# Designing a minibinder against a Streptomyces DUF2511 protein

This site on a DUF2511 domain-containing protein from Streptomyces mixes exposed nonpolar side chains with backbone polar groups and charges of both signs. A binder has to cover the greasy parts while giving a partner to any polar group it takes out of water. All structures and binding outcomes here come from computation, not measurement.

Target sequence: MRTTTPGAAVAAALLLALTTTACTEEEPENEPLPVSSRDFPDGQWPFTVDAGNLTCEEVSVGTALLLEVGGTTYVLNGPATILAEEMGWERMHLIWADDPADSRNKIPTTAVENYAKEHC

Starting binder, 92 residues: NDDEELDEDLSENELVEIREHGFNQFVEIFKKLAKELEKRGDPEALKLIKKTKKIIKKLKKKGVEDSDKDPEVQRLIRRLIRALRKLAKMAQ

Co-folded model of the target and the binder:
């Protein structure tokens, strides 16, 4: 009579199931995502800086989208903008590029926002 | 006190890029804050919620697509963002 095998096998399967669930690939939150102008088609990178780290933070008003450049964190969307003063984040206009086709407009952040949604 | 919300904490360029997409984000933020604060019943929060609803209604009626051509829309957007910051602080 094998009295120890059923219990050990079930326990091992449960541990493997837990580790397998932990290995389920969900978008990592709050992990920095390196990005640069080269990750985007010409004309879709909206910043005057060439590169930075995207982060997504769940906050009380939604998901804040942020770009970290050289120790400075810039807000990229509405939730981040609302909390920027309290969090010490800088306003996006400091790095927001004019549209070269029409200098009355800024290059939209839509491509960066969509990119972040795929990796947040 | 509302008239004191005319400061320049957002650049004119940022206001131009707050088009229908950015406006919709602010409306969704407002809905979340209002839902939470209405449960608490704070009279100051309820007053600010009513005021913010009026600002959003005016912006929906005028449209935000031409914000660079309409100083009233720019002023309303500034007032909206300032109201949302106050509501967010109250909701902490």
């Amino acid at each position: 009579m094998r009295t120890t095998t059923p219990g050990a096998a079930v326990a091992a399967a449960l541990l493997l199931a837990l580790t397998t669930t932990a290995c389920t690939e969900e978008e990592p939150e709050n992990e920095p995502l390196p990005v640069s102008s080269r990750d985007f088609p010409d004309g879709q990178w909206p910043f005057t800086v060439d590169a930075g780290n995207l982060t997504c933070e769940e906050v009380s008003v939604g998901t804040a989208l942020l770009l970290e450049v050289g120790g400075t964190t810039y807000v990229l969307n509405g939730p981040a903008t609302i909390l920027a003063e309290e969090m010490g984040w800088e306003r996006m206009h400091l790095i927001w590029a004019d549209d070269p086709a029409d200098s009355r407009n800024k290059i939209p952040t839509t491509a960066v926002e969509n990119y972040a949604k795929e990796h947040c | 006190n509302d008239d004191e919300e005319l400061d320049e904490d957002l650049s004119e360029n940022e206001l131009v890029e707050i088009r229908e997409h950015g406006f919709n984000q602010f409306v969704e933020i407002f809905k979340k804050l209002a839902k939470e604060l209405e449960k608490r019943g704070d009279p100051e929060a309820l007053k600010l919620i009513k005021k913010t609803k009026k600002i959003i209604k005016k912006l929906k009626k005028k449209g935000v697509e031409d914000s660079d051509k309409d100083p009233e829309v720019q002023r309303l957007i500034r007032r909206l963002i300032r109201a949302l910051r106050k509501l967010a602080k109250m909701a902490q």

Each trial applies a pair of binder edits to the running best, initially the starting design, and is compared with it.

## Helix 1 and its approach

Trial 1 is R19N+Q25R. Binder R19, in the loop before helix 1, has no steady target contact, while Q25, in the helix, hydrogen bonds to the backbone of target G78. All told, the variant is predicted to bind much more weakly. No reliable pose emerges, so there are no new contacts to read. A long, charged arginine may fit poorly where glutamine meets the backbone, but R19N could also contribute.

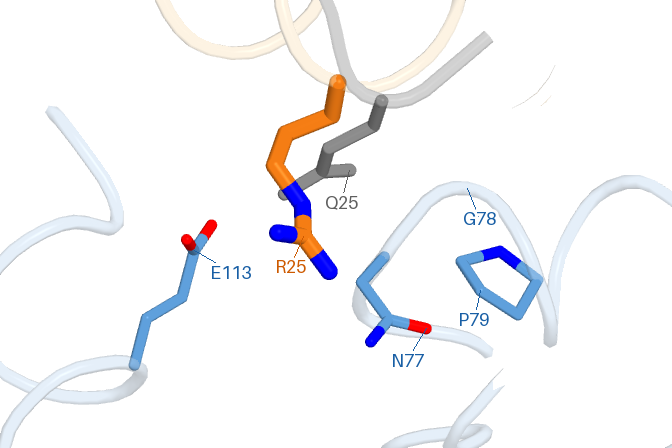
Binder edit Q25R near target G78, P79 and E113, with the old side chain gray, the new one orange and target residues blue. Dashes in these pictures mark polar contacts in a single prediction; the discussion ignores those that don't recur across predictions.

Trial 2, R19E+Q25F, replaces the same free arginine and the same partner of target G78. The pair probably leaves the binder holding far less tightly in the prediction. Again the binder finds no dependable placement. Phenylalanine cannot make glutamine's side-chain hydrogen bond, a plausible cost, though the charge reversal at 19 is not tested separately.

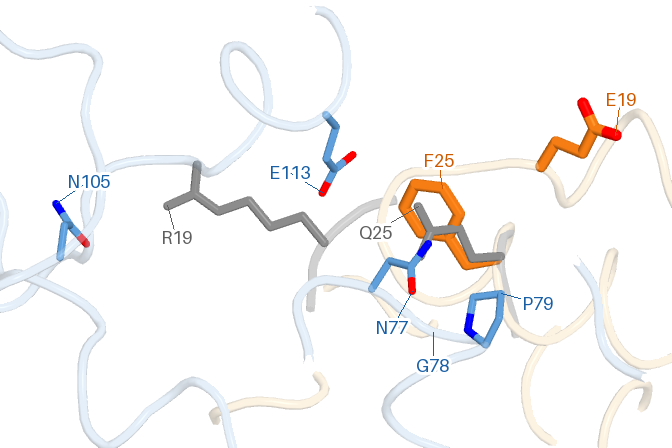
Binder edits Q25F and R19E with target G78, N105 and E113.

Trial 3 tries F26T+L33F, both in helix 1. Binder F26 rests against target G78 and I82, and L33 against target V61. Binding drops sharply, per the model, and the complex is too uncertain to interpret. Threonine may cover too little of the nonpolar patch, or the larger ring at 33 may crowd its neighbors.

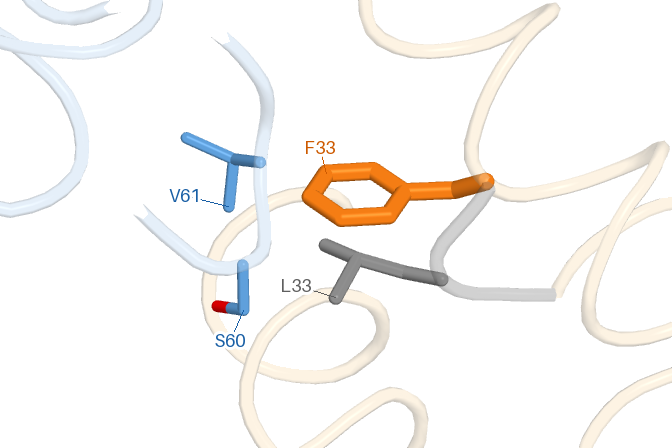
Binder edit L33F beside target S60 and V61.

Trial 4 is E8Y+E17D, both in the leading loop. Binder E8 grazes target R91, while E17 lies against target W96 and K106 and hydrogen bonds to the K106 backbone. The edits may leave predicted binding about equal to that of the running best. The pose shifts: Y8 has no steady partner, the shorter D17 settles on target H93 and W96, and binder E14 stops packing on H93. The loop seems to trade one set of contacts for a comparable one. The starting design remains the running best.

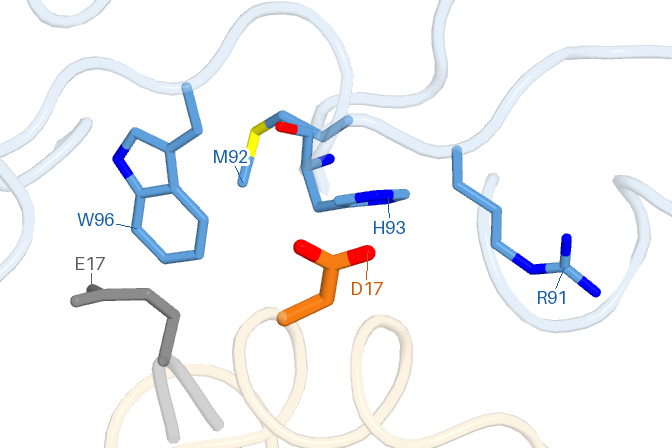
Binder edit E17D near target H93 and W96, with the old binder laid onto the new pose.

Trial 5 is G22I+K32R, both in helix 1. Binder G22 makes no steady contact, and K32 only brushes target V61 and G62. The predicted effect is a large improvement, and the variant becomes the running best. I22 packs against target N77, and R32 hydrogen bonds to the backbone of target V61. The pose shifts too, bringing binder L15 onto target H93 and V16 onto target R91, while binder E14 loses its salt bridge to R91. Isoleucine adds nonpolar surface and should favor a helix more than glycine does, and arginine offers more hydrogen-bond donors than lysine. Either edit, or the new seating, could account for the gain.

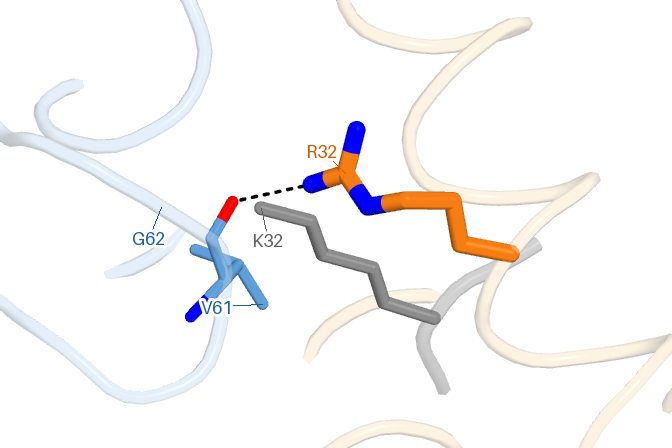
Binder edit K32R beside target V61 and G62.

## The leading loop and the helices behind it

Trial 6 is E14V+I55V. Binder E14 now sits near the like-charged target E85, and I55, in helix 2, has no steady target contact. All told, the variant is predicted to bind no differently, and it is set aside. V14 leans on target R91, and V55 stays out of the interface. Removing the apparent repulsion seems to buy little, perhaps because water already screens it.

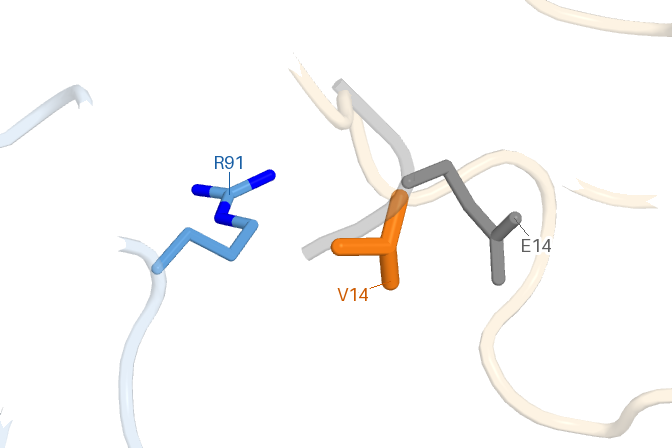
Binder edit E14V beside target R91.

Trial 7 is L15I+I81Q. Binder L15 packs on target H93 and hydrogen bonds to it through the backbone, while I81, in helix 3, packs on target I82. Probably, the pair leaves the modelled binder attached much less tightly. I15 keeps the packing without the hydrogen bond. Q81 gives up target I82 for a hydrogen bond to the backbone of target T81, which may be poor payment for a lost nonpolar contact.

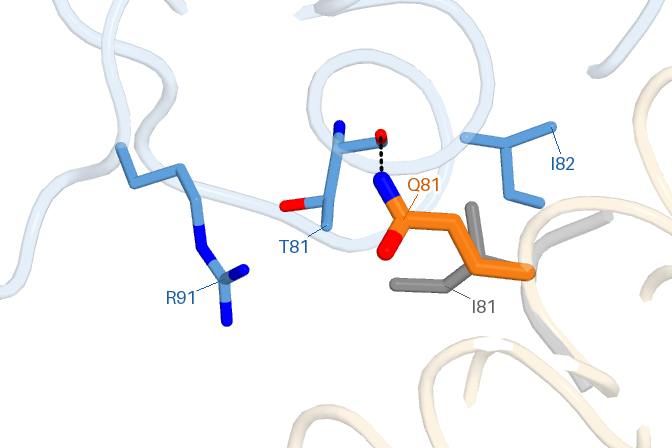
Binder edit I81Q near target T81, I82 and R91.

Trial 8 tries L15I+R19D. Binder L15 is again on target H93, and R19, in the current pose, lies against target W96. Binding rises, per the model, and both edits join the running best. I15 and D19 pack on those same partners. Elsewhere, binder H21 gains packing on target E113 and K89 forms a salt bridge with target E86, while I22 leaves target N77. The gain may come from this wider adjustment, since the edited residues' own contacts do not explain it. Because L15I also appears here, I81Q is the likelier cause of the loss in trial 7.

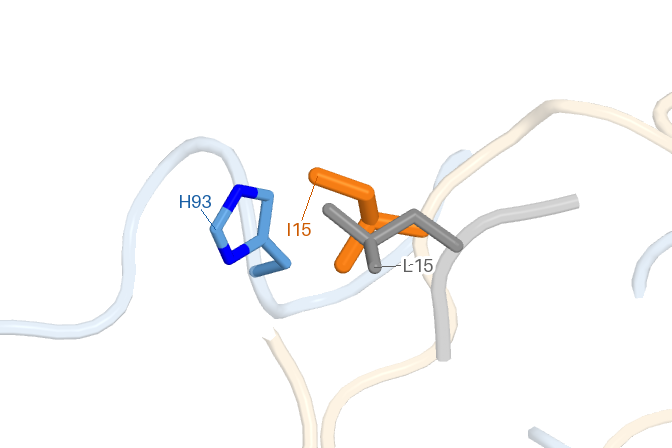
Binder edit L15I beside target H93.

Trial 9 is F26I+R32W. Binder F26 covers target G78, T81 and I82, and R32 holds the backbone of target V61. The edits may render the binder about as potent as the running best, by prediction, and are not kept. I26 still packs on target G78 and I82, and binder I81 picks up target T81. W32 merely skims target S60. A smaller hydrophobe seems adequate at 26, and the arginine's hydrogen bond appears dispensable in this combination.

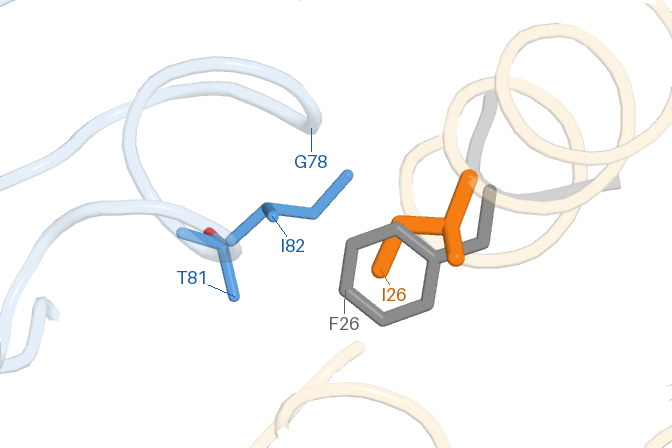
Binder edit F26I with target G78, T81 and I82.

Trial 10 is E14H+D68E. Binder E14 lies near another acid, target E90, and D68, in a later loop, just reaches target H93. The predicted result is a wash, so the running best stands. H14 packs on target R91 as binder V16 lets go of it, and E68 makes only glancing contact with target H93 and K106. One partner for R91 seems simply to replace another.

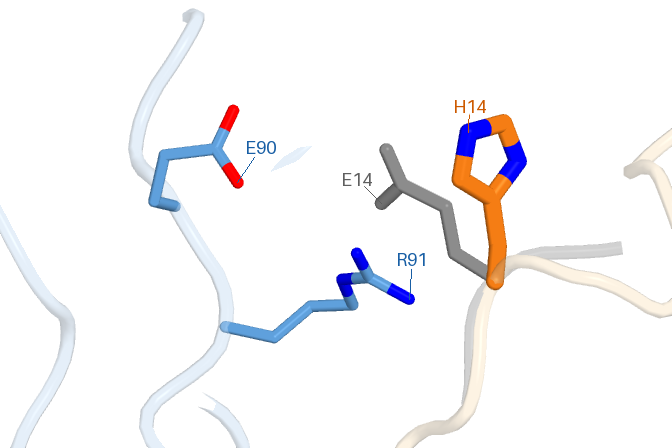
Binder edit E14H near target E90 and R91.

## Helix 3, helix 1 and the loop contacts

Trial 11 is Q25E+L84F. Binder Q25 packs on target G78 and hydrogen bonds to its backbone and to target E113. Binder L84, in helix 3, packs on target I82. All told, predicted binding is about unchanged, and neither edit is carried forward. E25 keeps its contacts with G78 but now faces E113 with a like charge, while F84 stays on I82. Glutamate preserves glutamine's shape and its backbone hydrogen bond, which may be why it is tolerated where variants with arginine or phenylalanine fared badly.

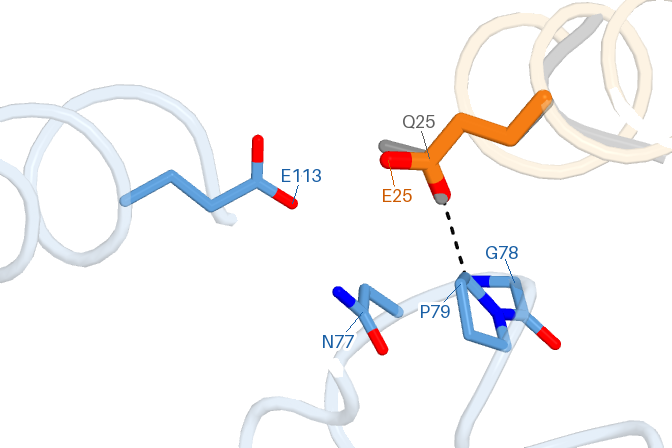
Binder edit Q25E near target G78, P79 and E113.

Trial 12 is R32K+A88W. Binder R32 bonds to the target V61 backbone, and A88, in helix 3, is only just in reach of target S60 and V61. The pair probably leaves the binder less tightly bound in the model. K32 has no steady contact. W88 hydrogen bonds to target S60 and packs on target V61, L83 and E86, but binder I81 moves from target I82 to T81. The bulky ring may push helix 3 out of its preferred position, though the return to lysine could share the blame.

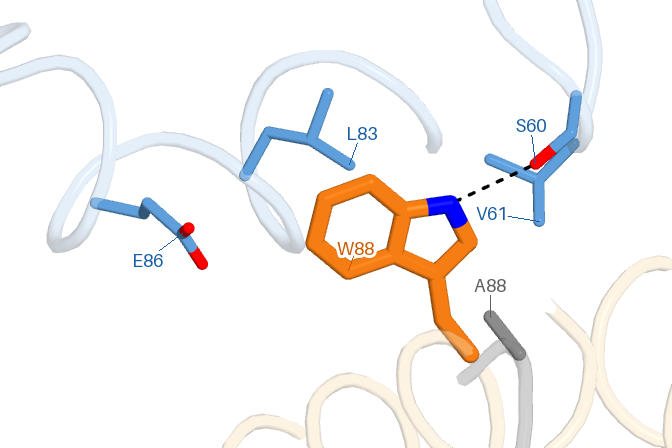
Binder edit A88W among target S60, V61, L83 and E86.

Trial 13 tries I15Q+L84Y. Binder I15 rests on target H93, and L84 on target I82. Modelled binding drops. Q15 makes only faint contact with target R91 and H93, while Y84 still packs on I82. Since the similar phenylalanine is tolerated at 84, lost packing at 15 is the likelier cause, although tyrosine's hydroxyl may carry its own cost.

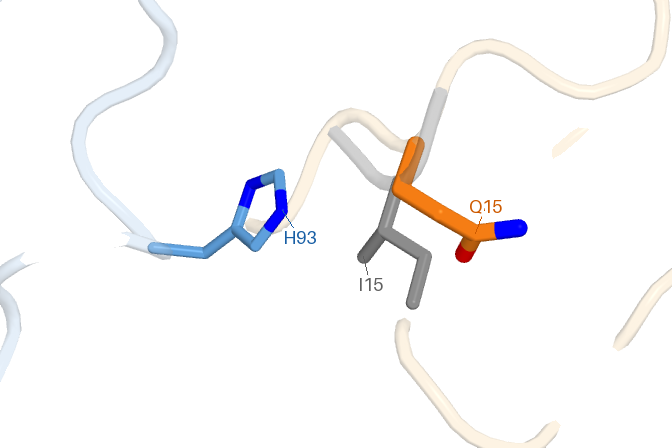
Binder edit I15Q beside target H93.

Trial 14 is I15P+I22L. Binder I15 packs on target H93, and I22 now packs on target W96. The edits may render the binder less potent than the running best, as computed. P15 has a backbone hydrogen bond to H93 but no packing there, and L22 turns to target N77. Binder E12 gains a salt bridge with target R91 as V16 loses contact with it. Giving up packing on both rings plausibly outweighs the polar gains.

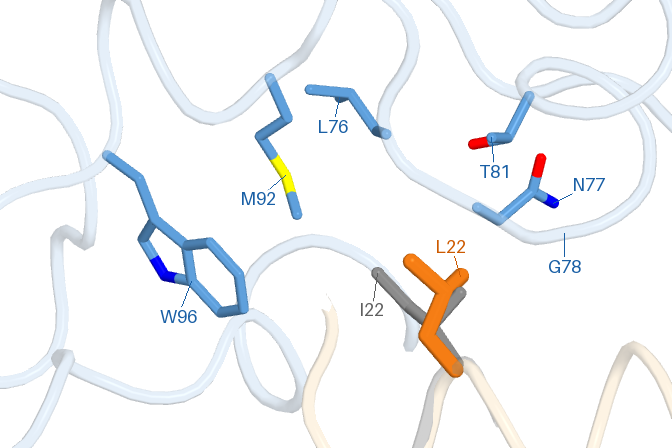
Binder edit I22L near target N77, M92 and W96.

Trial 15 is D19E+I81K. Binder D19 lies on target W96, and I81 on target I82. The predicted effect is a severe impairment. E19 keeps W96, adds packing on target P108 and T109, and hydrogen bonds to T109. K81, however, leaves target I82 for T81. As with I81Q, a polar replacement abandons that nonpolar contact, which suggests position 81 is responsible, though the richer contacts of E19 are no proof that it helps.

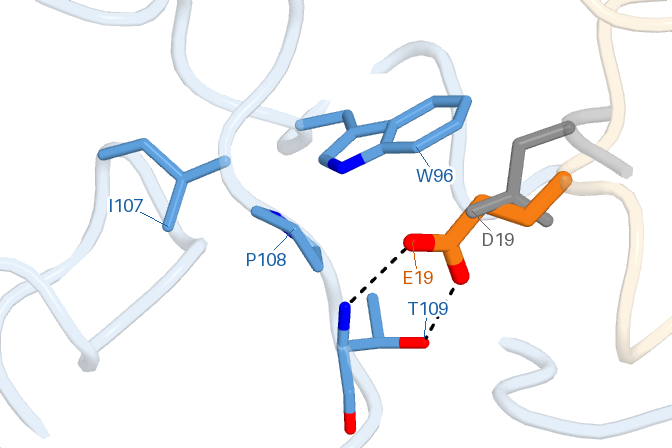
Binder edit D19E near target W96, P108 and T109.

Trial 16 is F26E+L84S. Binder F26 spans target G78, T81 and I82, and L84 also presses on I82. All told, the variant is predicted to bind far more weakly. E26 retains only G78, and S84 scarcely reaches I82. Both edits strip nonpolar cover from the same target side chain, the likely cause, though their shares cannot be separated.

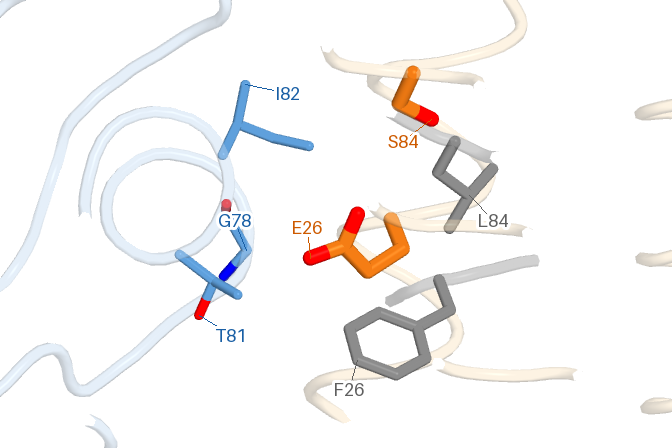
Binder edits F26E and L84S with target G78, T81 and I82.

Trial 17 is E14W+I18W, both in the leading loop. Binder E14 is close to target E90, and I18 hardly meets target W96. Probably, the pair leaves the binder holding less tightly in the prediction. W14 packs on target A84 and R91, while W18 gets no better purchase on W96. The contacts do not explain the loss, though the bulky rings may strain the loop.

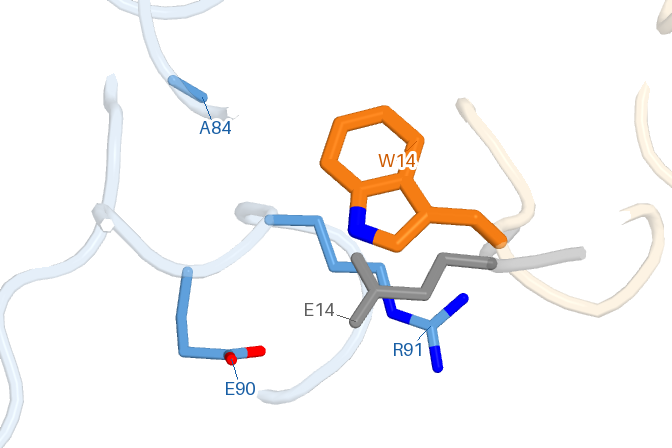
Binder edit E14W near target A84, E90 and R91.

## The whole interface

The best design overall is that of trial 8, carrying L15I+R19D+G22I+K32R. It is predicted to bind far better than the start, with a confidently modelled interface.

Final binder: NDDEELDEDLSENEIVEIDEHIFNQFVEIFKRLAKELEKRGDPEALKLIKKTKKIIKKLKKKGVEDSDKDPEVQRLIRRLIRALRKLAKMAQ

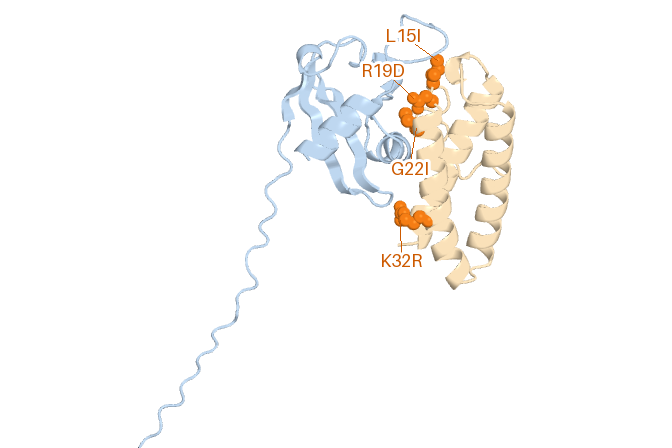
The final complex, with the target pale blue, the binder pale orange and side chains that differ from the start as orange spheres.

The predictions favor, above all, nonpolar cover for target I82 from binder positions 26, 81 and 84. Phenylalanine or isoleucine serves at 26, isoleucine at 81, and leucine or phenylalanine at 84. Binder I29 extends this cover to target V61 and P79.

They also favor aliphatic side chains at binder 15 and 22, where isoleucines meet target H93 and W96, with D19 alongside W96. Position 25 suits glutamine or glutamate, which can bond to the backbone of target G78. Arginine at 32 reaches the target V61 backbone but appears replaceable. Around these lie salt bridges from binder E17 to target K106, binder E65 and D66 to target R104, and binder R85 and K89 to target E85 and E86.

The predictions argue against small polar or charged residues around target I82, against glutamine or proline at binder 15, and against tryptophan added only to gain contacts. Removing the like charge at binder 14 brings no predicted benefit. Because every edit comes paired with another, these preferences for single positions remain inferences.